The target is an integrating conjugative element protein from Haemophilus paracuniculus.

Target sequence: MVVYTTSNYPLEQKGFADQIYFLDEVEKLEEAFGKALSENPATAEKQAQALLQSEQGKQFQARLQQAYQGIADGWRNGVMKVPAVVFYPENAEPLVIYGETNVAKAVQRYKSRF

Starting minibinder: QKKKKSSSSTVRFYAILLVIFLESVKPSFSKKELEELTEYILKFRGDDEYFRKELKKAVKEFLSQ

Folding the sequences together gives this model.
């Protein structure tokens, strides 16, 4: 079971999820990185290049690539909006429950359909 | 309220990072699928129109290579 959300839709009972993806993580990472940069464009560019060669910059790039992968997984699973809880029944297509922020309640709704 | 986004050089930098990701998954996707994935990536962002336009431009250039 995989959950897709954004920071605007905090989850409850997250322990039921095998994986949680935040589809706004890329924007948040870029925004945080940009706050560390000068308002002067030329200075900001030099700062960004230097920071990316640092340990912090390597961590930023790794987190950004992981965040993009989460979005691509949502796309492949047909997630059209958030919050979304995706279930993987045996011998059937994945099932998506939309609009439920309580993961335990999403599980109950899934079980009540079978 | 509209949030001011980064300069044109910072936007180009973020576009390069997106292209690096698309390059990493390119063997698994058709050109049309990469275009659809790009639109999906932009769907969940709150970016201004300038930022969106520049990211799409960079992806289009990448896909035309």
């Amino acid at each position: 079971m995989v959950v897709y959300t954004t920071s605007n839709y905090p989850l409850e009972q997250k322990g039921f999820a095998d994986q949680i993806y935040f589809l706004d993580e890329v924007e948040k990472l870029e925004e945080a990185f940009g706050k560390a940069l000068s308002e002067n464009p030329a200075t900001a560019e030099k700062q960004a290049q230097a920071l990316l060669q640092s340990e912090q910059g390597k961590q930023f790039q790794a987190r950004l690539q992981q965040a993009y992968q989460g979005i691509a997984d949502g796309w492949r699973n047909g997630v059209m909006k958030v919050p979304a809880v995706v279930f993987y029944p045996e011998n059937a297509e994945p099932l998506v429950i939309y609009g439920e922020t309580n993961v335990a309640k999403a599980v109950q709704r899934y079980k009540s359909r079978f | 309220q509209k949030k001011k986004k980064s300069s044109s050089s910072t936007v180009r930098f973020y576009a390069i990072l997106l292209v690096i990701f698309l390059e990493s998954v390119k063997p698994s996707f058709s050109k049309k699928e990469l275009e659809e994935l790009t639109e999906y990536i932009l769907k969940f962002r709150g970016d201004d129109e300038y930022f969106r336009k520049e990211l799409k431009k960079a992806v289009k250039e990448f896909l035309s290579q």

All structures and outcomes here are computed predictions of the binding interface, not measurements.

The first variant, F13L/V25I/R45F/F51W, is expected to make little difference. In the binder's first helix, the smaller L13 keeps target L52 but loses target F33. Loop position 45 trades its salt bridge to target E30 for packing against target V26 and Y68, while binder I25 and W51 contribute little contact. Gains and losses may cancel, and the starting sequence remains the working design.

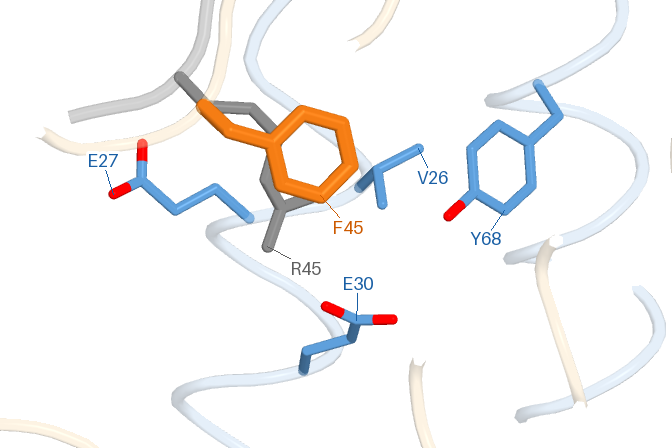
R45F beside target V26, E27, E30 and Y68, with the old side chain gray, the new one orange and target residues blue. These views use one predicted model apiece and draw its polar contacts as dashes; a bond that most other predictions lack is treated as absent in the text.

K3R/E33D/L37M/R45E is expected to hurt badly. The binder loses its salt bridges from position 3 to target E31 and from 45 to target E30, and its new E45 sits near the like charge of target E27. Binder D33 and M37 keep their partners, but the binder shifts on the target. Repulsion at this acidic patch is a plausible cause, though no swap is isolated.

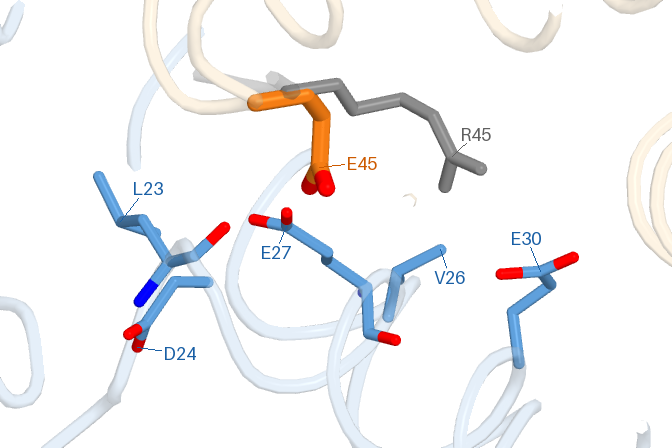
R45E with target L23, D24, V26, E27 and E30.

Y14F/F29Y is expected to help and becomes the working design. Without a hydroxyl, binder F14 gives up a hydrogen bond to the backbone of target E30 but still packs against target E30 and F33. In the loop after the first helix, binder Y29 keeps target W75 and R76 and adds a hydrogen bond to R76. Either swap could account for the gain.

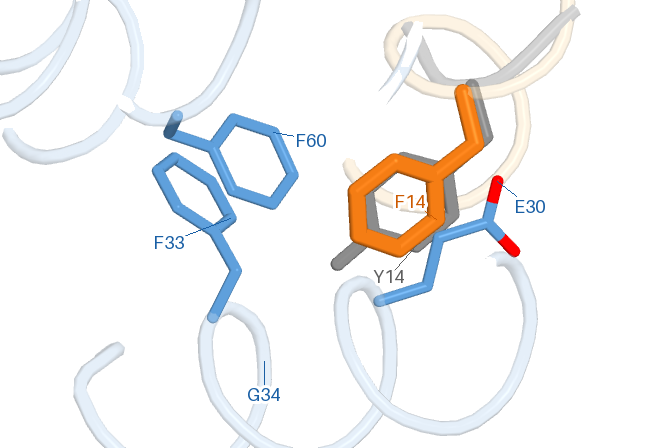
Y14F with target E30, F33, G34 and F60.

With L17W/D47S, the expected effect is negligible. Binder W17 keeps the leucine's contacts and also reaches target F33, L52 and F60. Binder S47 removes a negative charge near target E27 and hydrogen bonds to target E30. These favorable-looking contacts do not explain the flat result, and neither swap is kept.

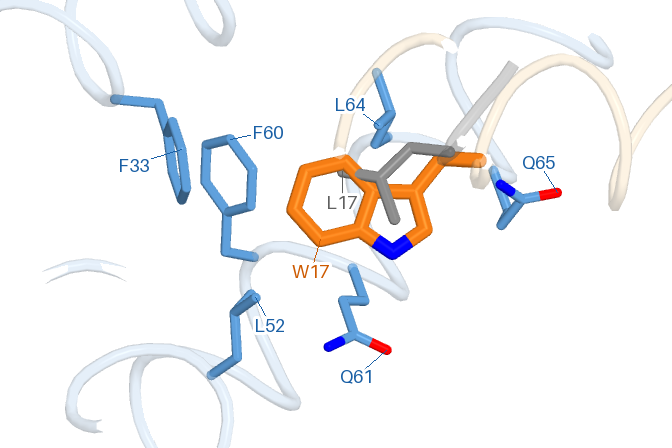
L17W among target F33, L52, F60, Q61, L64 and Q65.

I41Q/D47W is expected to hurt. In the binder's second helix, I41 packs against target Y68 and I71, whereas Q41 keeps only I71. Binder W47 finds no lasting partner. A polar amide probably suits this hydrophobic spot less well than isoleucine does.

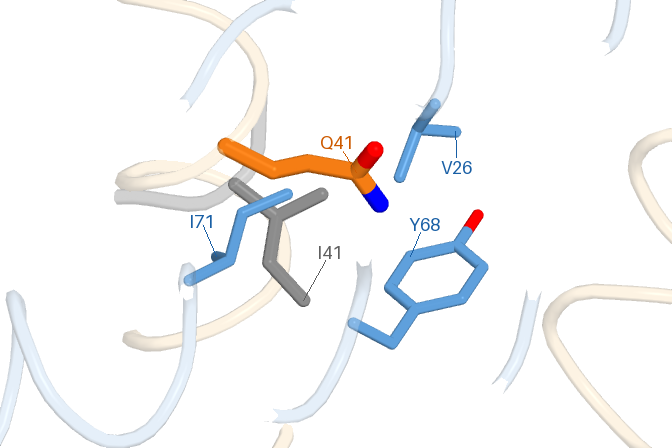
I41Q near target V26, Y68 and I71.

Q1R/F14H is expected to hurt the design. Binder position 1 stays clear of the target either way, which points to position 14. Histidine there hydrogen bonds to target E30 but loses target F33, suggesting that the aromatic packing is worth more than the new bond.

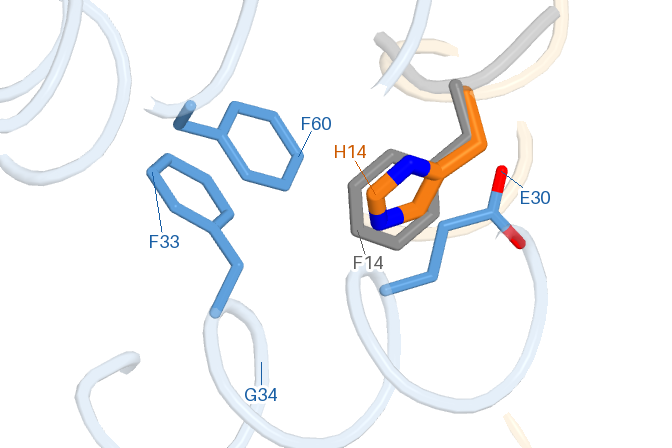
F14H with target E30, F33, G34 and F60.

S6P/L37H/D47Q is expected to hurt a great deal. Binder P6 and Q47 make no stable contact. Binder H37 still meets target A72 and W75, but is more polar than leucine, and nearby the binder's Y29 stops packing on target R76 and its E33 leaves W75. Disruption around that tryptophan is a likely contributor.

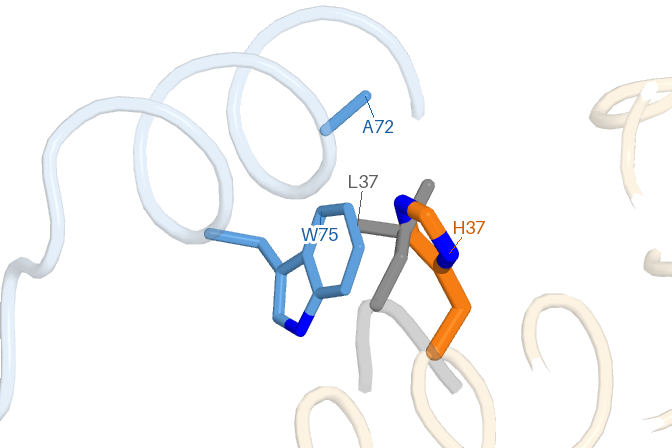
L37H against target A72 and W75.

Q1S/K4Y/E33Q is expected to help, and the working design takes all three swaps. Binder positions 1 and 4 have no consistent contact before or after, and Q33 rests on target W75 as the glutamate did. A neutral amide may be easier to bury against the ring, but the contacts alone do not account for the gain.

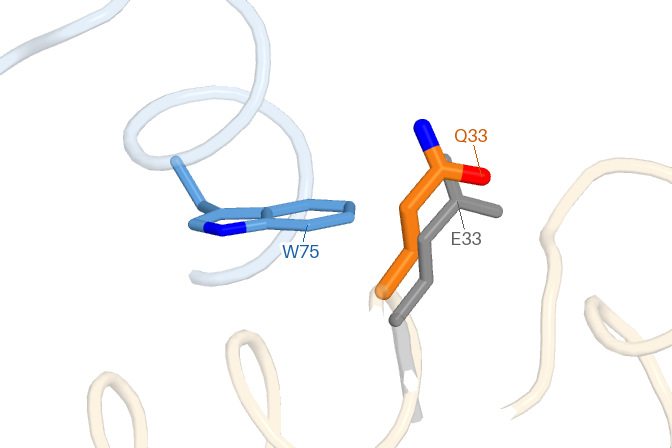
E33Q beside target W75.

Next, S6Y/I20E/R45L/F51Y is expected to help and is carried forward. Binder L45 exchanges the arginine's contacts with target E27 and E30 for hydrophobic packing on target V26. From the third helix, binder Y51 adds a hydrogen bond to E30, perhaps compensating for the lost salt bridge. Binder E20 hydrogen bonds to target Q61, and binder Y6 only grazes the surface. The credit belongs to the set.

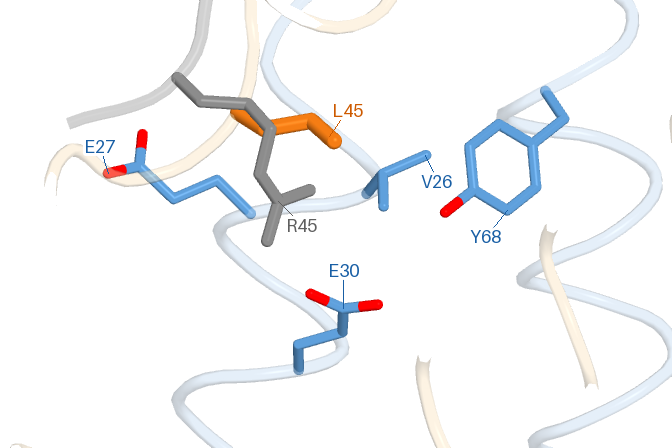
R45L near target V26, E27, E30 and Y68.

F21G/Y29M is expected to hurt severely. Binder F21 lies across target Y68, Q69 and A72, and glycine leaves that surface nearly bare while probably loosening the first helix. Binder M29 keeps target W75 but loses both packing and hydrogen bonding with target R76. Either missing ring could matter.

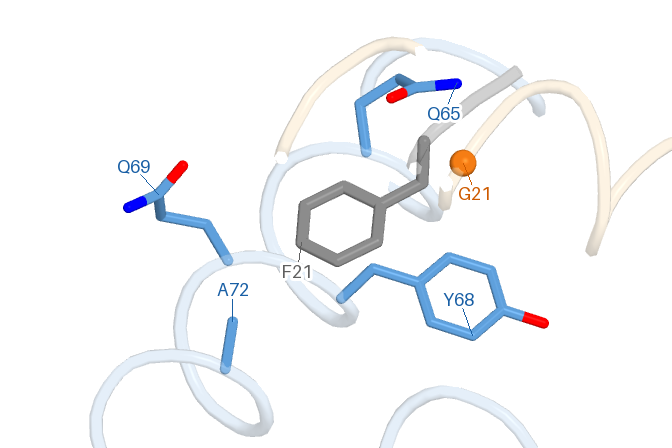
F21G with target Q65, Y68, Q69 and A72.

S9V/T10E, at the start of the first helix, is expected to help, giving a new working design. Binder position 9 moves from target E45 to the small, nonpolar A44, and position 10 from target L37 to G34. Binder R12 gains a salt bridge to target E45, while binder F13 leaves target F33 and F60 for E45 and A48. The benefit may come from this reseating of the helix end.

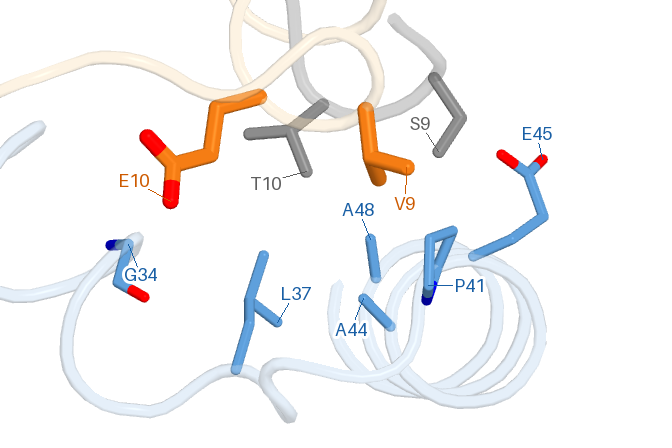
S9V and T10E with target G34, L37, P41, A44, E45 and A48.

R12K/E39K is expected to leave things much as they are, and is not adopted. Binder K12 preserves the salt bridge to target E45, and binder position 39 stays out of the interface. Either positive side chain appears to serve at 12.

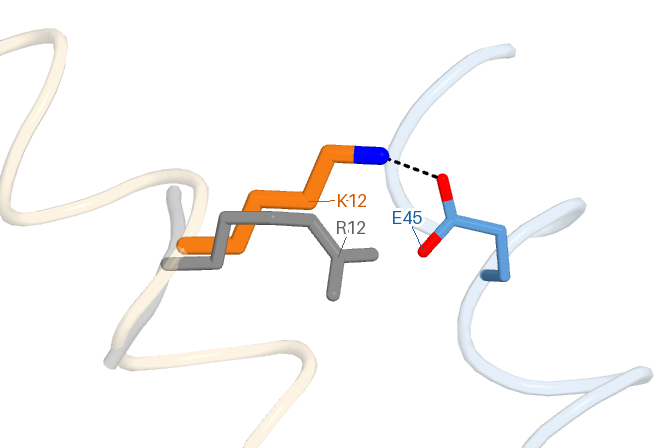
R12K beside target E45.

F13M/F21Y/Q33M is expected to hurt. Binder M13 picks up target F33 but drops target E45 and Q49. Binder Y21 adds a hydrogen bond to target Q69 and loses target A72, while binder M33 stays on target W75. The lost packing may outweigh the additions, though no swap can be singled out.

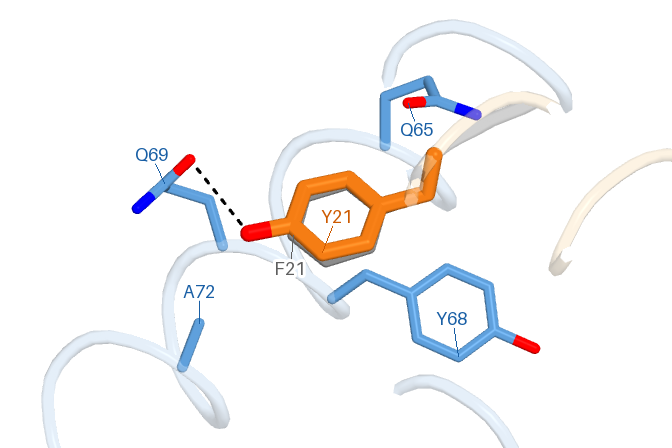
F21Y with target Q65, Y68, Q69 and A72.

The variant Y4L/E10D/L45I is expected to hurt. In the working design, binder Y4 has come to lie on target E31 and K35, and leucine holds neither. The shorter binder D10 only brushes target G34, while binder I45 keeps target V26. New salt bridges from binder K5 to target E27 and E31 apparently do not make up for the lost packing.

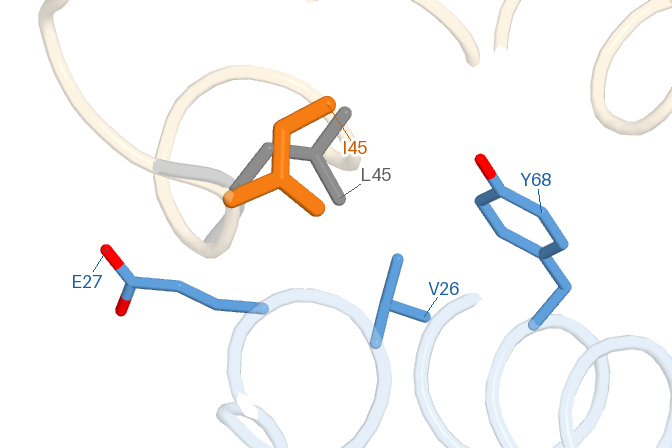
L45I near target V26, E27 and Y68.

I41L/Y51F is expected to hurt. Binder L41 meets the same target Y68 and I71, but binder F51 cannot hydrogen bond to target E30 and scarcely reaches it. Binder Y4 also comes off the target as K5 forms salt bridges. The missing hydroxyl is the most visible explanation, although leucine's different branching may count too.

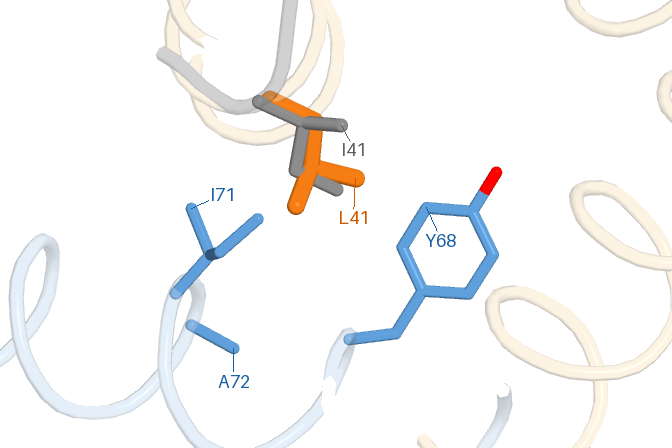
I41L against target Y68, I71 and A72.

R12V/F14Y/E20Q/F21Y is expected to hurt overall. Binder V12 packs on target A48 at the cost of the salt bridge to target E45, and binder F13 loses target E45 and Q49. Binder Y14 adds hydrogen bonds to the backbone of target E30 and G34, Q20 bonds to target Q61, and Y21 keeps most of the phenylalanine's packing. The lost charge pair is a reasonable suspect, but the extra hydroxyls may also cost more to bury than they return.

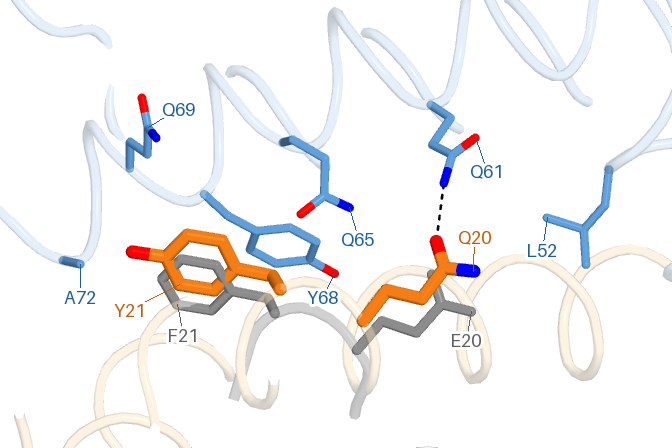
F21Y and E20Q with target L52, Q61, Q65, Y68, Q69 and A72.

V9T/L17R/Q33D/L45F is expected to hurt substantially. Binder R17 keeps the leucine's partners but brings a charge against hydrophobic target L64, and binder D33 puts a short acid against target W75. Binder T9 moves from target A44 to E45, F45 stays on target V26, and Y4 loses its packing. Poorly accommodated charges are a plausible cause.

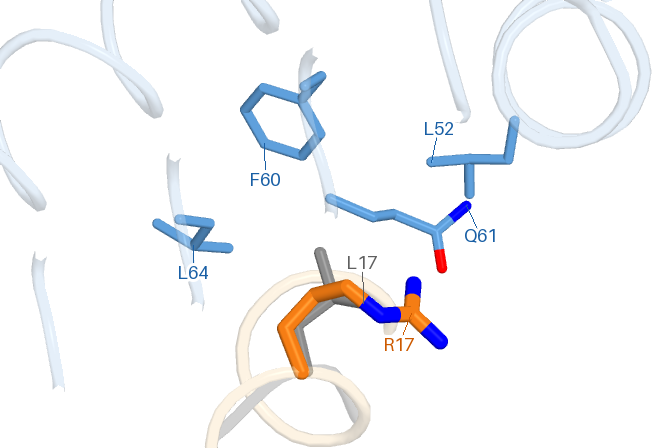
L17R among target L52, F60, Q61 and L64.

The best design is the one reached with S9V/T10E, which also carries Y14F/F29Y, Q1S/K4Y/E33Q and S6Y/I20E/R45L/F51Y. Its predicted interface is confident and far better than that of the starting design.

Final sequence: SKKYKYSSVEVRFFAILLVEFLESVKPSYSKKQLEELTEYILKFLGDDEYYRKELKKAVKEFLSQ

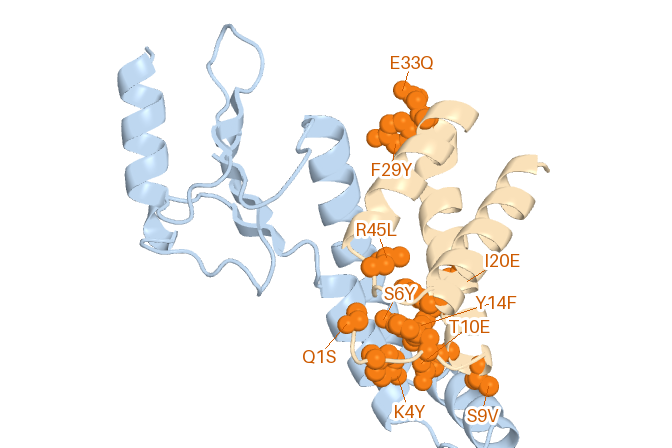
The final complex, with the target pale blue, the binder pale orange and side chains that differ from the start as orange spheres.

The predictions favor a largely hydrophobic binding face with a few polar partners at its edges, though every preference is inferred from swaps made in groups. On the binder's first helix, they favor phenylalanine at 13 by target A48 and L52, at 14 by target F33, and at 21 across target Y68 and A72. Position 17 suits a nonpolar side chain by target L64. Target W75 is best covered by binder Y29, a neutral Q33 and L37, with I41 on target Y68 and I71 and L45 on target V26. Binder L18, Y40 and F44 also carry the interface but are never varied.

At the edges, the predictions favor binder Y4 over target E31 and K35, V9 and E10 by target A44 and G34, a positive charge at 12 for target E45, and a tyrosine hydroxyl at 51 for target E30. They argue against an acid at binder 45, aspartate at 33, polar or charged side chains at 14, 17, 37 and 41, and removing the rings at 21 and 29. They also caution against giving up established packing to gain a hydrogen bond or salt bridge.